# Mutating a nanobody against a Synechococcales cupin

This site on a cupin from Synechococcales mixes acidic and basic side chains, a small hydrophobic patch and glycines that leave backbone exposed. A nanobody (VHH) must cover it while replacing the water that those polar groups lose. All structures and outcomes here come from computational modelling, not measurement.

Target sequence: MNRFAIGLLALGTLSGSTSFAHNYEGGITADPITIQNQSTDVLGNPFDYAEGTPSVKPLNVTLWPGEETNWHQHNVPLWVYVTEGSFVVDYGSKGEKTFSKCMSYLEPMNWCHKGINGTKQSKAIIVYMGQVGIEDHTDCKRQ

Starting nanobody: QVQLQESGGGLVQPGGSLRLSCAASGTIVSLNNMGWYRQAPGKERELVASILRLGTLLYAESVEGRFTISRDNVKNTLYLQMNSLKPEDTAMYYCRDRSTKSWGQGTQVTVSS

Predicted starting complex, target first:
Amino acid sequence: MNRFAIGLLALGTLSGSTSFAHNYEGGITADPITIQNQSTDVLGNPFDYAEGTPSVKPLNVTLWPGEETNWHQHNVPLWVYVTEGSFVVDYGSKGEKTFSKCMSYLEPMNWCHKGINGTKQSKAIIVYMGQVGIEDHTDCKRQ
Amino acid sequence: QVQLQESGGGLVQPGGSLRLSCAASGTIVSLNNMGWYRQAPGKERELVASILRLGTLLYAESVEGRFTISRDNVKNTLYLQMNSLKPEDTAMYYCRDRSTKSWGQGTQVTVSS
């Protein structure tokens, strides 16, 4: 777990022995969630926000053991945060990537992919950051 | 469409080994996303091991380190090498092509003294 806001503490932080408050007063703590890339999707493509009237759709997703999605693509920006387990996403000619508990990432837009769960239940919070009038995803063929 | 035929099951003592085979045939056979499942009496069918299109291997915790999934794309055959077998591994074992959702008929594995 990388900490970007911690300058050169250089202090011998024992594993898990020291913590400190972040950006808020009064005992409110905000710790970052790991994200694969901040300004690109997980495949390295530029990431931009939607330009229309916003249509934000958060979802709790459960991937049951041995299940997988159809090949599909997303037509709007999507953030994914894995809260339990792990799964593989097959991006076709751009390879496979594994995402595990406590990881988050930005799914590519307009690129066909398939989610493939393993032998245990997995869970994720996903947030479509889309726009009115644009479908979130459509079926497609592997490229 | 793909047809799958399992073989290699049988009776084995605890600690023994078996190798299951799954021959795939049909119009277009790729073995791109394959799995071995098992179903013990009174239990639901569960995924035991899977091999994905680019070779990623997935295992149930109960068999990791003991079972090995592999494939031979020349012979269109999927394998499950089962070592250090335990009585709880007793089940009907099924081969599945996860891309086409096709199942084999199964082969029985029985581990008992």
């Amino acid at each position: 777990m990388n900490r970007f806001a911690i300058g050169l503490l250089a202090l011998g932080t024992l594993s898990g022995s020291t913590s400190f408050a972040h950006n808020y007063e009064g005992g409110i703590t905000a710790d970052p969630i790991t994200i694969q890339n901040q300004s690109t999707d997980v495949l390295g493509n530029p990431f931009d926000y939607a330009e229309g009237t916003p249509s934000v759709k958060p979802l709790n997703v459960t991937l049951w053991p041995g299940e997988e999605t159809n090949w599909h693509q997303h037509n709007v920006p999507l953030w994914v945060y894995v809260t339990e387990g792990s799964f593989v996403v097959d991006y076709g000619s751009k390879g496979e990537k594994t995402f595990s508990k406590c990881m988050s990432y930005l799914e590519p837009m307009n690129w066909c992919h398939k989610g493939i769960n393993g032998t245990k239940q997995s869970k994720a919070i996903i947030v479509y950051m889309g726009q009115v009038g644009i479908e979130d995803h459509t079926d497609c063929k592997r490229q | 469409q793909v047809q799958l035929q399992e073989s290699g099951g049988g009776l084995v003592q605890p600690g023994g080994s078996l190798r299951l085979s799954c021959a795939a045939s049909g119009t277009i056979v790729s073995l791109n996303n394959m799995g071995w499942y098992r179903q013990a009496p009174g239990k639901e069918r569960e995924l035991v091991a899977s091999i994905l299109r680019l070779g990623t291997l997935l295992y149930a915790e109960s068999v990791e380190g003991r079972f090995t999934i592999s494939r031979d794309n020349v012979k269109n055959t999927l394998y499950l090498q089962m070592n250090s077998l335990k009585p709880e591994d007793t089940a009907m074992y099924y081969c599945r092509d996860r891309s086409t959702k096709s199942w084999g008929q199964g082969t029985q594995v029985t581990v008992s003294s």

Numbering is sequential along each chain. Every mutation is in the nanobody and is made on, and compared with, the best design so far.

## 1. L58G

L58, in CDR2, only grazes target V88, N117 and G118. The calculation disfavors glycine here, and L58 stays. The variant has no reliable pose to inspect, but glycine's flexibility may loosen CDR2.

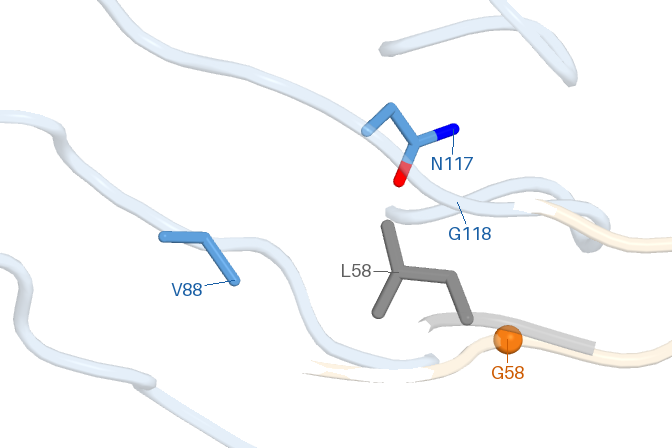
L58G near target V88, N117 and G118, with the old side chain gray, the new one orange and target residues blue. Throughout, dashed lines are the polar contacts of just the one model drawn; the description keeps to bonds found in a majority of the models.

## 2. N33H

N33, in CDR1, hydrogen-bonds to target E68. Predicted binding is much stronger with histidine, and the mutation is carried forward. H33 keeps that bond and also rests against target I116, although nanobody L54 loses its backbone hydrogen bond to target E96. In this setting, the ring probably helps by adding nonpolar contact while remaining a donor.

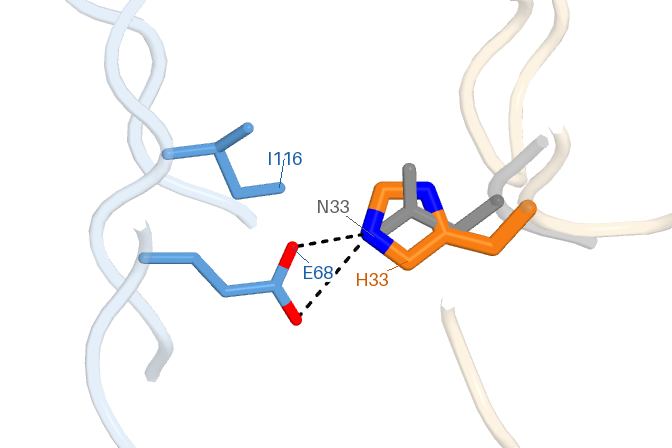
N33H with target E68 and I116.

## 3. L58F

L58 now brushes only target N117 and G118. Phenylalanine is strongly disfavored by the calculation and is dropped. The ring lies against target V88, N117 and G118, so it makes more contact than leucine, which leaves the loss unexplained.

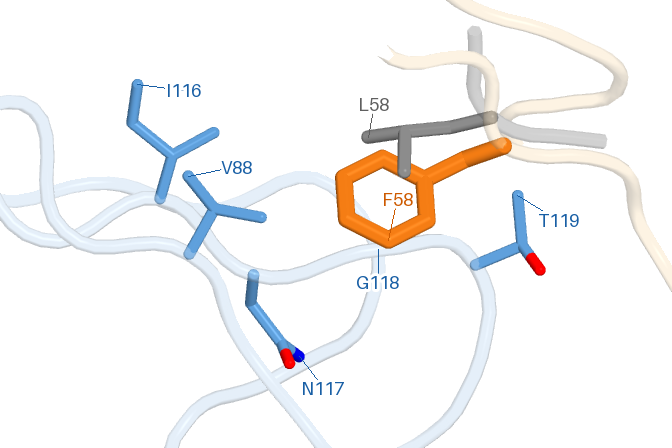
L58F with target V88, I116, N117, G118 and T119.

## 4. R53Y + R98Q

R53, in CDR2, forms a salt bridge with target D90, hydrogen-bonds to the G92 backbone and lies against G92 and the like-charged R142. R98, in CDR3, pairs with target E68 and hydrogen-bonds to the G66 backbone.

Predicted binding is much weaker, and both arginines stay. No dependable pose emerges. Removing positive charges that face carboxylates is a likely cause, though the two effects cannot be separated.

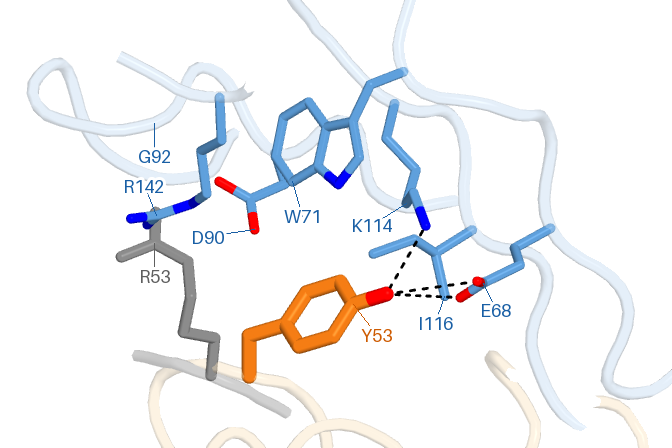
R53Y with target E68, W71, D90, G92, K114, I116 and R142.

## 5. L58R

Arginine replaces the leucine that skims target N117 and G118. The calculation strongly disfavors it, so L58 remains. The model cannot place this variant with confidence. A long, charged side chain may be hard to accommodate here.

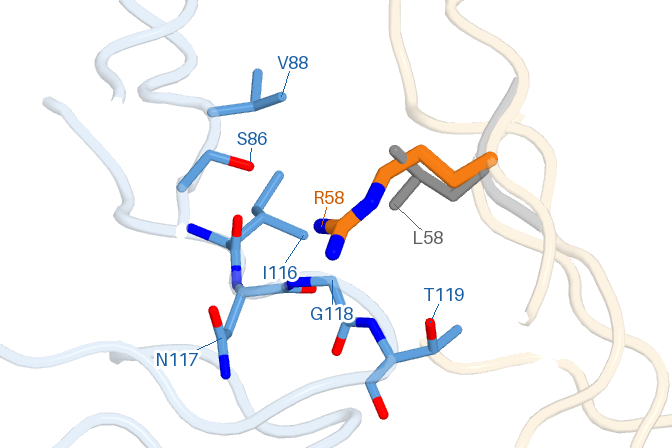
L58R, laid onto the earlier design's pose, near target S86, V88, I116, N117, G118 and T119.

## 6. R98K

R98 engages both target E68 and the G66 backbone. With lysine, predicted binding is much weaker, and arginine is retained. K98 keeps the salt bridge but loses the backbone bond. Charge alone therefore seems insufficient: arginine's broad guanidinium group can reach several acceptors more readily than lysine's compact amine.

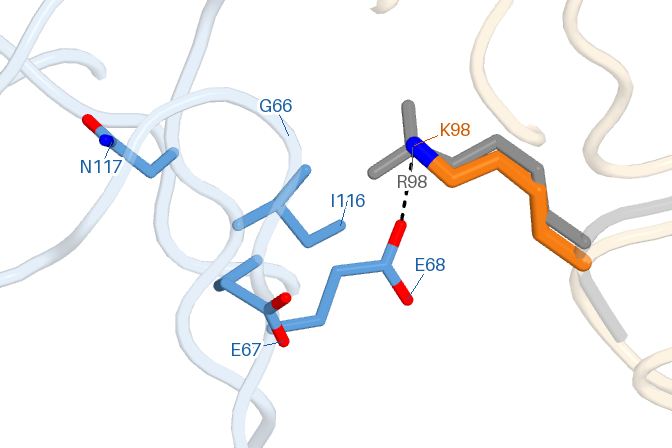
R98K with target G66, E67, E68, I116 and N117.

## 7. R53S + R98M

R53 pairs with target D90 and R98 with target E68, and each also bonds to target backbone. The variant is heavily disfavored by the calculation and is discarded. Its pose is uncertain. Serine is short and neutral, while methionine offers length without charge or donors, so neither is likely to substitute for arginine.

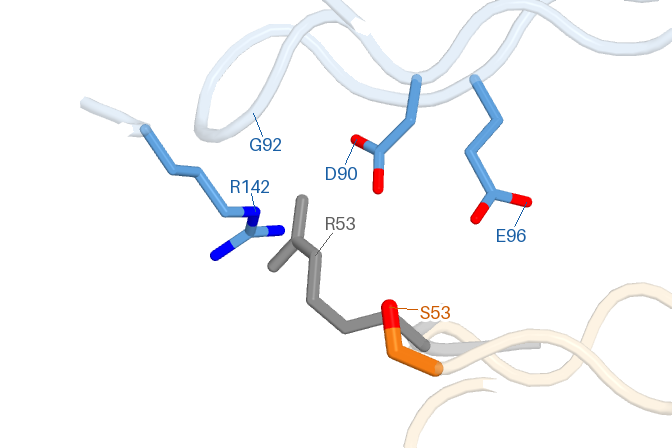
R53S with target D90, G92, E96 and R142.

## 8. R53N

This variant changes only R53, the partner of target D90 and G92 and neighbor of R142. Predicted binding becomes much weaker, and R53 stays. No convincing pose is found. Arginine's charge and reach apparently outweigh any repulsion from target R142.

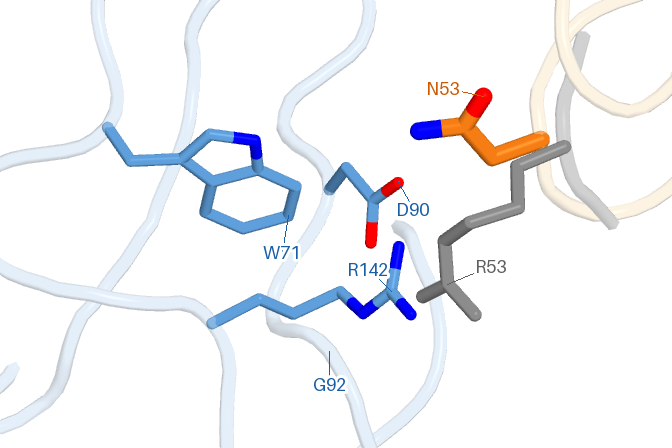
R53N, laid onto the earlier design's pose, near target W71, D90, G92 and R142.

## 9. L31D + N32S

Neither L31 nor N32, both in CDR1, has a steady target contact. The calculation favors the pair, which joins the best design so far.

D31 forms a salt bridge and a backbone hydrogen bond with target R142, while S32 makes no lasting contact. Nanobody H33 trades its bond to target E68 for one to D90 and now packs against D90 and K114. Nanobody Y59 and R98 lose their bonds to target T119 and G66, respectively. The new charge pair is a plausible source of the gain, but neither mutation is tested alone.

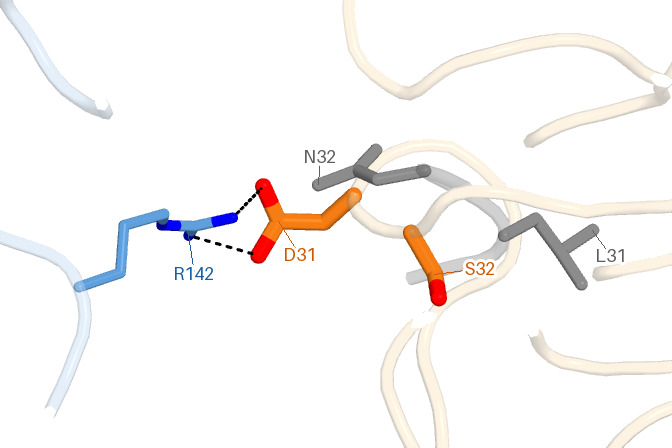
L31D + N32S with target R142, the old binder laid onto the new pose.

## 10. H33Q

H33 hydrogen-bonds to target D90 and packs against D90, K114 and I116. Glutamine gives much weaker predicted binding and is not kept.

Q33 preserves the hydrogen bond but packs only against I116. Nanobody R98 regains its bond to target G66, yet D31 loses its backbone bond to target R142, and framework Y37 and L47 lose packing against target G66 and G118, respectively. The flexible side chain may seat the nanobody less well.

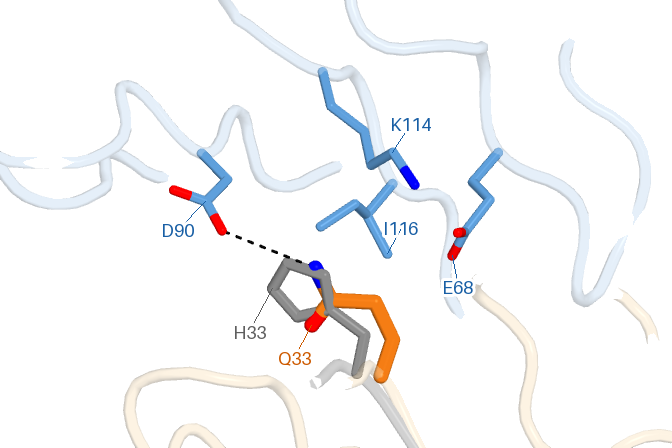
H33Q with target E68, D90, K114 and I116.

## 11. L58F

Phenylalanine is tried with the altered CDR1, where L58 still just touches target N117 and G118. Predicted binding is essentially unchanged, and leucine stays. F58 rests on target G118, and nanobody Y59 recovers its backbone bond to target T119. The contrast with variant 3 suggests that tolerance for the ring depends on the rest of the interface.

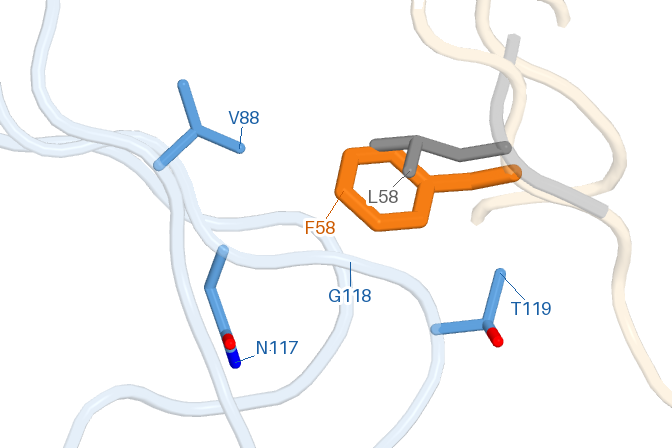
L58F with target V88, N117, G118 and T119.

## 12. H33M

Methionine replaces the histidine that bonds to target D90 and packs against D90, K114 and I116. It is strongly disfavored by the calculation, and H33 is retained. M33 still contacts K114 and I116 but loses D90. A side chain without a donor probably suits these acidic surroundings poorly, although glutamine shows that a donor is not enough.

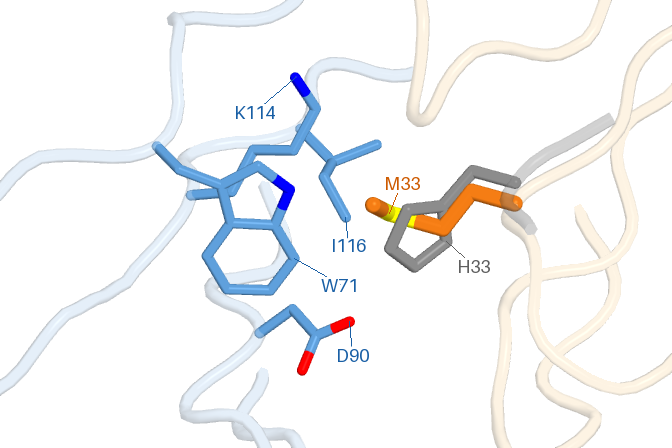
H33M with target W71, D90, K114 and I116.

## 13. H33N

This mutation restores the starting residue in place of H33, which sits against target D90, K114 and I116. Predicted binding is stronger, making this the best design so far.

N33 hydrogen-bonds to target E68 and packs against it. In CDR3, R98 bonds to and packs against target G66, and S99 gains a bond to target E68. Nanobody R96 and K101 lose contacts with E68, and D31 loses its backbone bond to target R142. Histidine's earlier advantage thus reverses once D31 and S32 are present, perhaps because the shorter amide now lets CDR3 settle better.

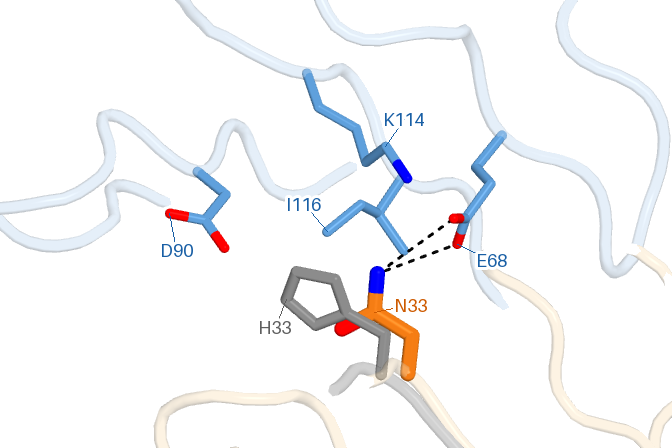
H33N with target E68, D90, K114 and I116.

## 14. R53V + L54K

R53 holds target D90 and G92, while its CDR2 neighbor L54 lies against target G95 and E96. The calculation strongly disfavors the combination, and it is dropped.

K54 keeps leucine's packing and takes over the D90 salt bridge and G92 bond, while V53 only grazes target R142. Nanobody D31 loses its salt bridge to R142, and N33 its packing against target E68. Supplying the charge from the next position seems not to preserve the surrounding contacts.

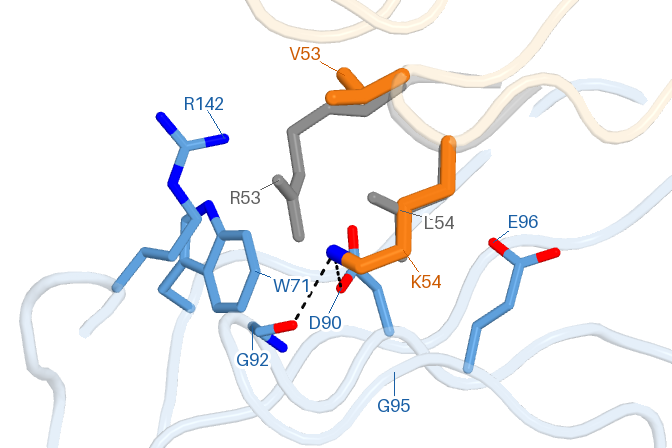
R53V + L54K with target W71, D90, G92, G95, E96 and R142.

## 15. S99A

S99, in CDR3, hydrogen-bonds to target E68. The calculation is indifferent to alanine, so serine stays. A99 bonds to E68 through its backbone, which may make the hydroxyl dispensable, although nanobody N33 no longer packs against E68.

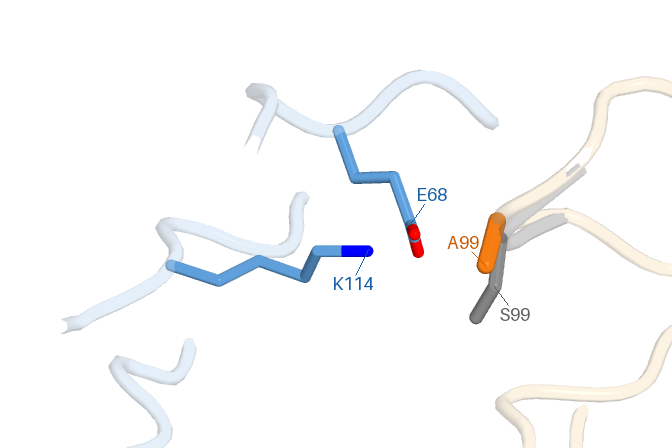
S99A with target E68 and K114.

## 16. Y59R

Y59, in CDR2, makes only glancing contact with target T119. Predicted binding stays about the same, and tyrosine is kept. R59 touches T119 just as lightly, suggesting that this side chain contributes little.

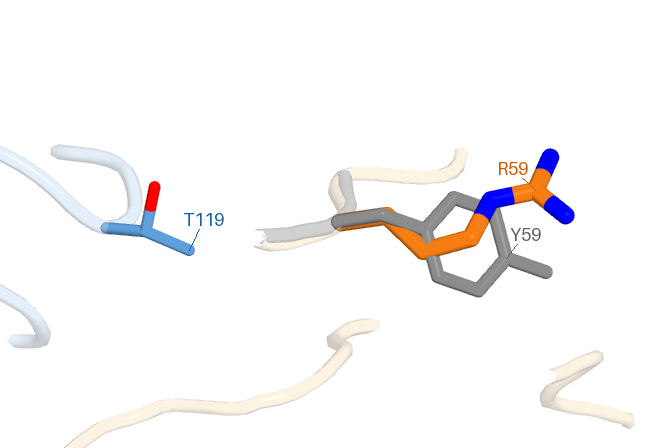
Y59R with target T119.

## 17. T56I + R98K

T56, in CDR2, hydrogen-bonds to target E96. R98 now bonds to the backbone of target G66, E67 and N117, packs against G66 and pairs with E68. Much weaker predicted binding follows, and neither mutation is kept.

I56 exchanges the hydrogen bond for packing against target V88 and E96. K98 holds E68 but loses the backbone bonds. Nanobody R96 also releases target G66 and E67, and L47 leaves G66. Given variant 6, lysine could account for the loss, leaving isoleucine's effect unknown.

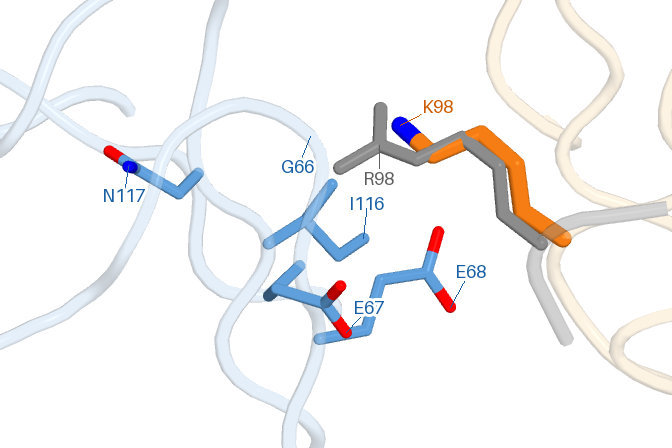
R98K with target G66, E67, E68, I116 and N117.

## 18. T56E + R98A

T56 bonds to target E96, and R98 ties target E68 to the nearby backbone. This pair is strongly disfavored by the calculation and is discarded. There is no trustworthy pose. Glutamate could repel E96 and alanine removes arginine's polar contacts, so either may contribute.

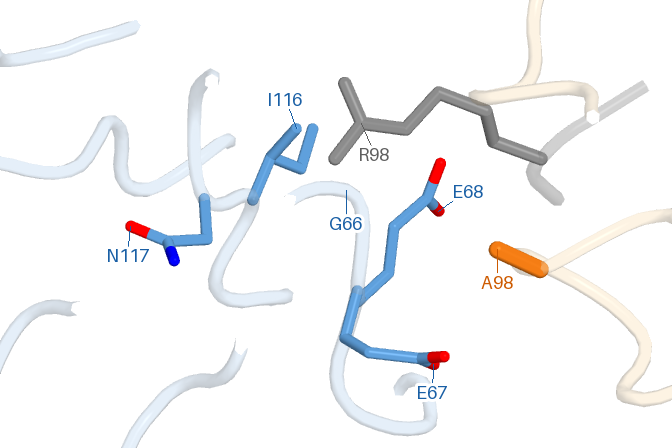
R98A with target G66, E67, E68, I116 and N117.

## The final design

The best design overall is variant 13, which differs from the start only by L31D + N32S. Its interface is modelled with confidence, and its predicted binding is much stronger than the starting nanobody's.

Final nanobody: QVQLQESGGGLVQPGGSLRLSCAASGTIVSDSNMGWYRQAPGKERELVASILRLGTLLYAESVEGRFTISRDNVKNTLYLQMNSLKPEDTAMYYCRDRSTKSWGQGTQVTVSS

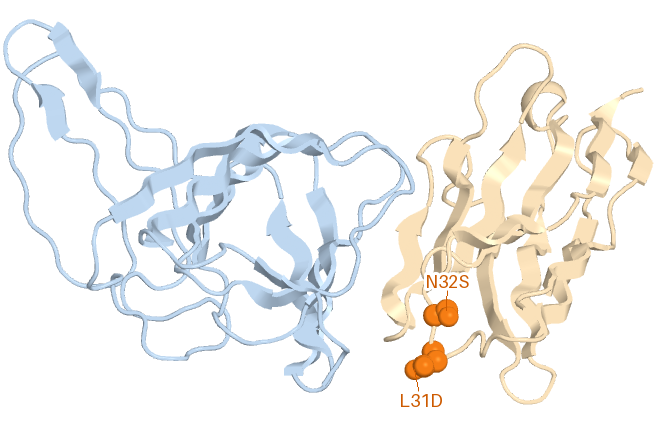
The final complex, with the target pale blue, the nanobody pale orange and side chains that differ from the start as orange spheres.

## What this target wants from a binder

The predictions favor arginine at nanobody position 53, reaching target D90 and G92, and at 98, joining target E68 to the surrounding backbone. They also favor D31, facing target R142, together with S32. In that setting, position 33 does best with a short amide directed at target E68.

In the model, nanobody R96 and K101 pair with target E67, E61 pairs with target K120, and T56 bonds to target E96. Nonpolar contact comes from L52 on target V88 and I116, L54 on target G95 and E96, and Y37, L47 and A60 around target G66, G118 and T119. None of these positions is tested alone.

The calculations tolerate arginine at 59 and alanine at 99. They argue against replacing R53 or R98, even with lysine at 98, and against glutamine or methionine at 33. At 58 they disfavor glycine and arginine, and phenylalanine is neutral at best.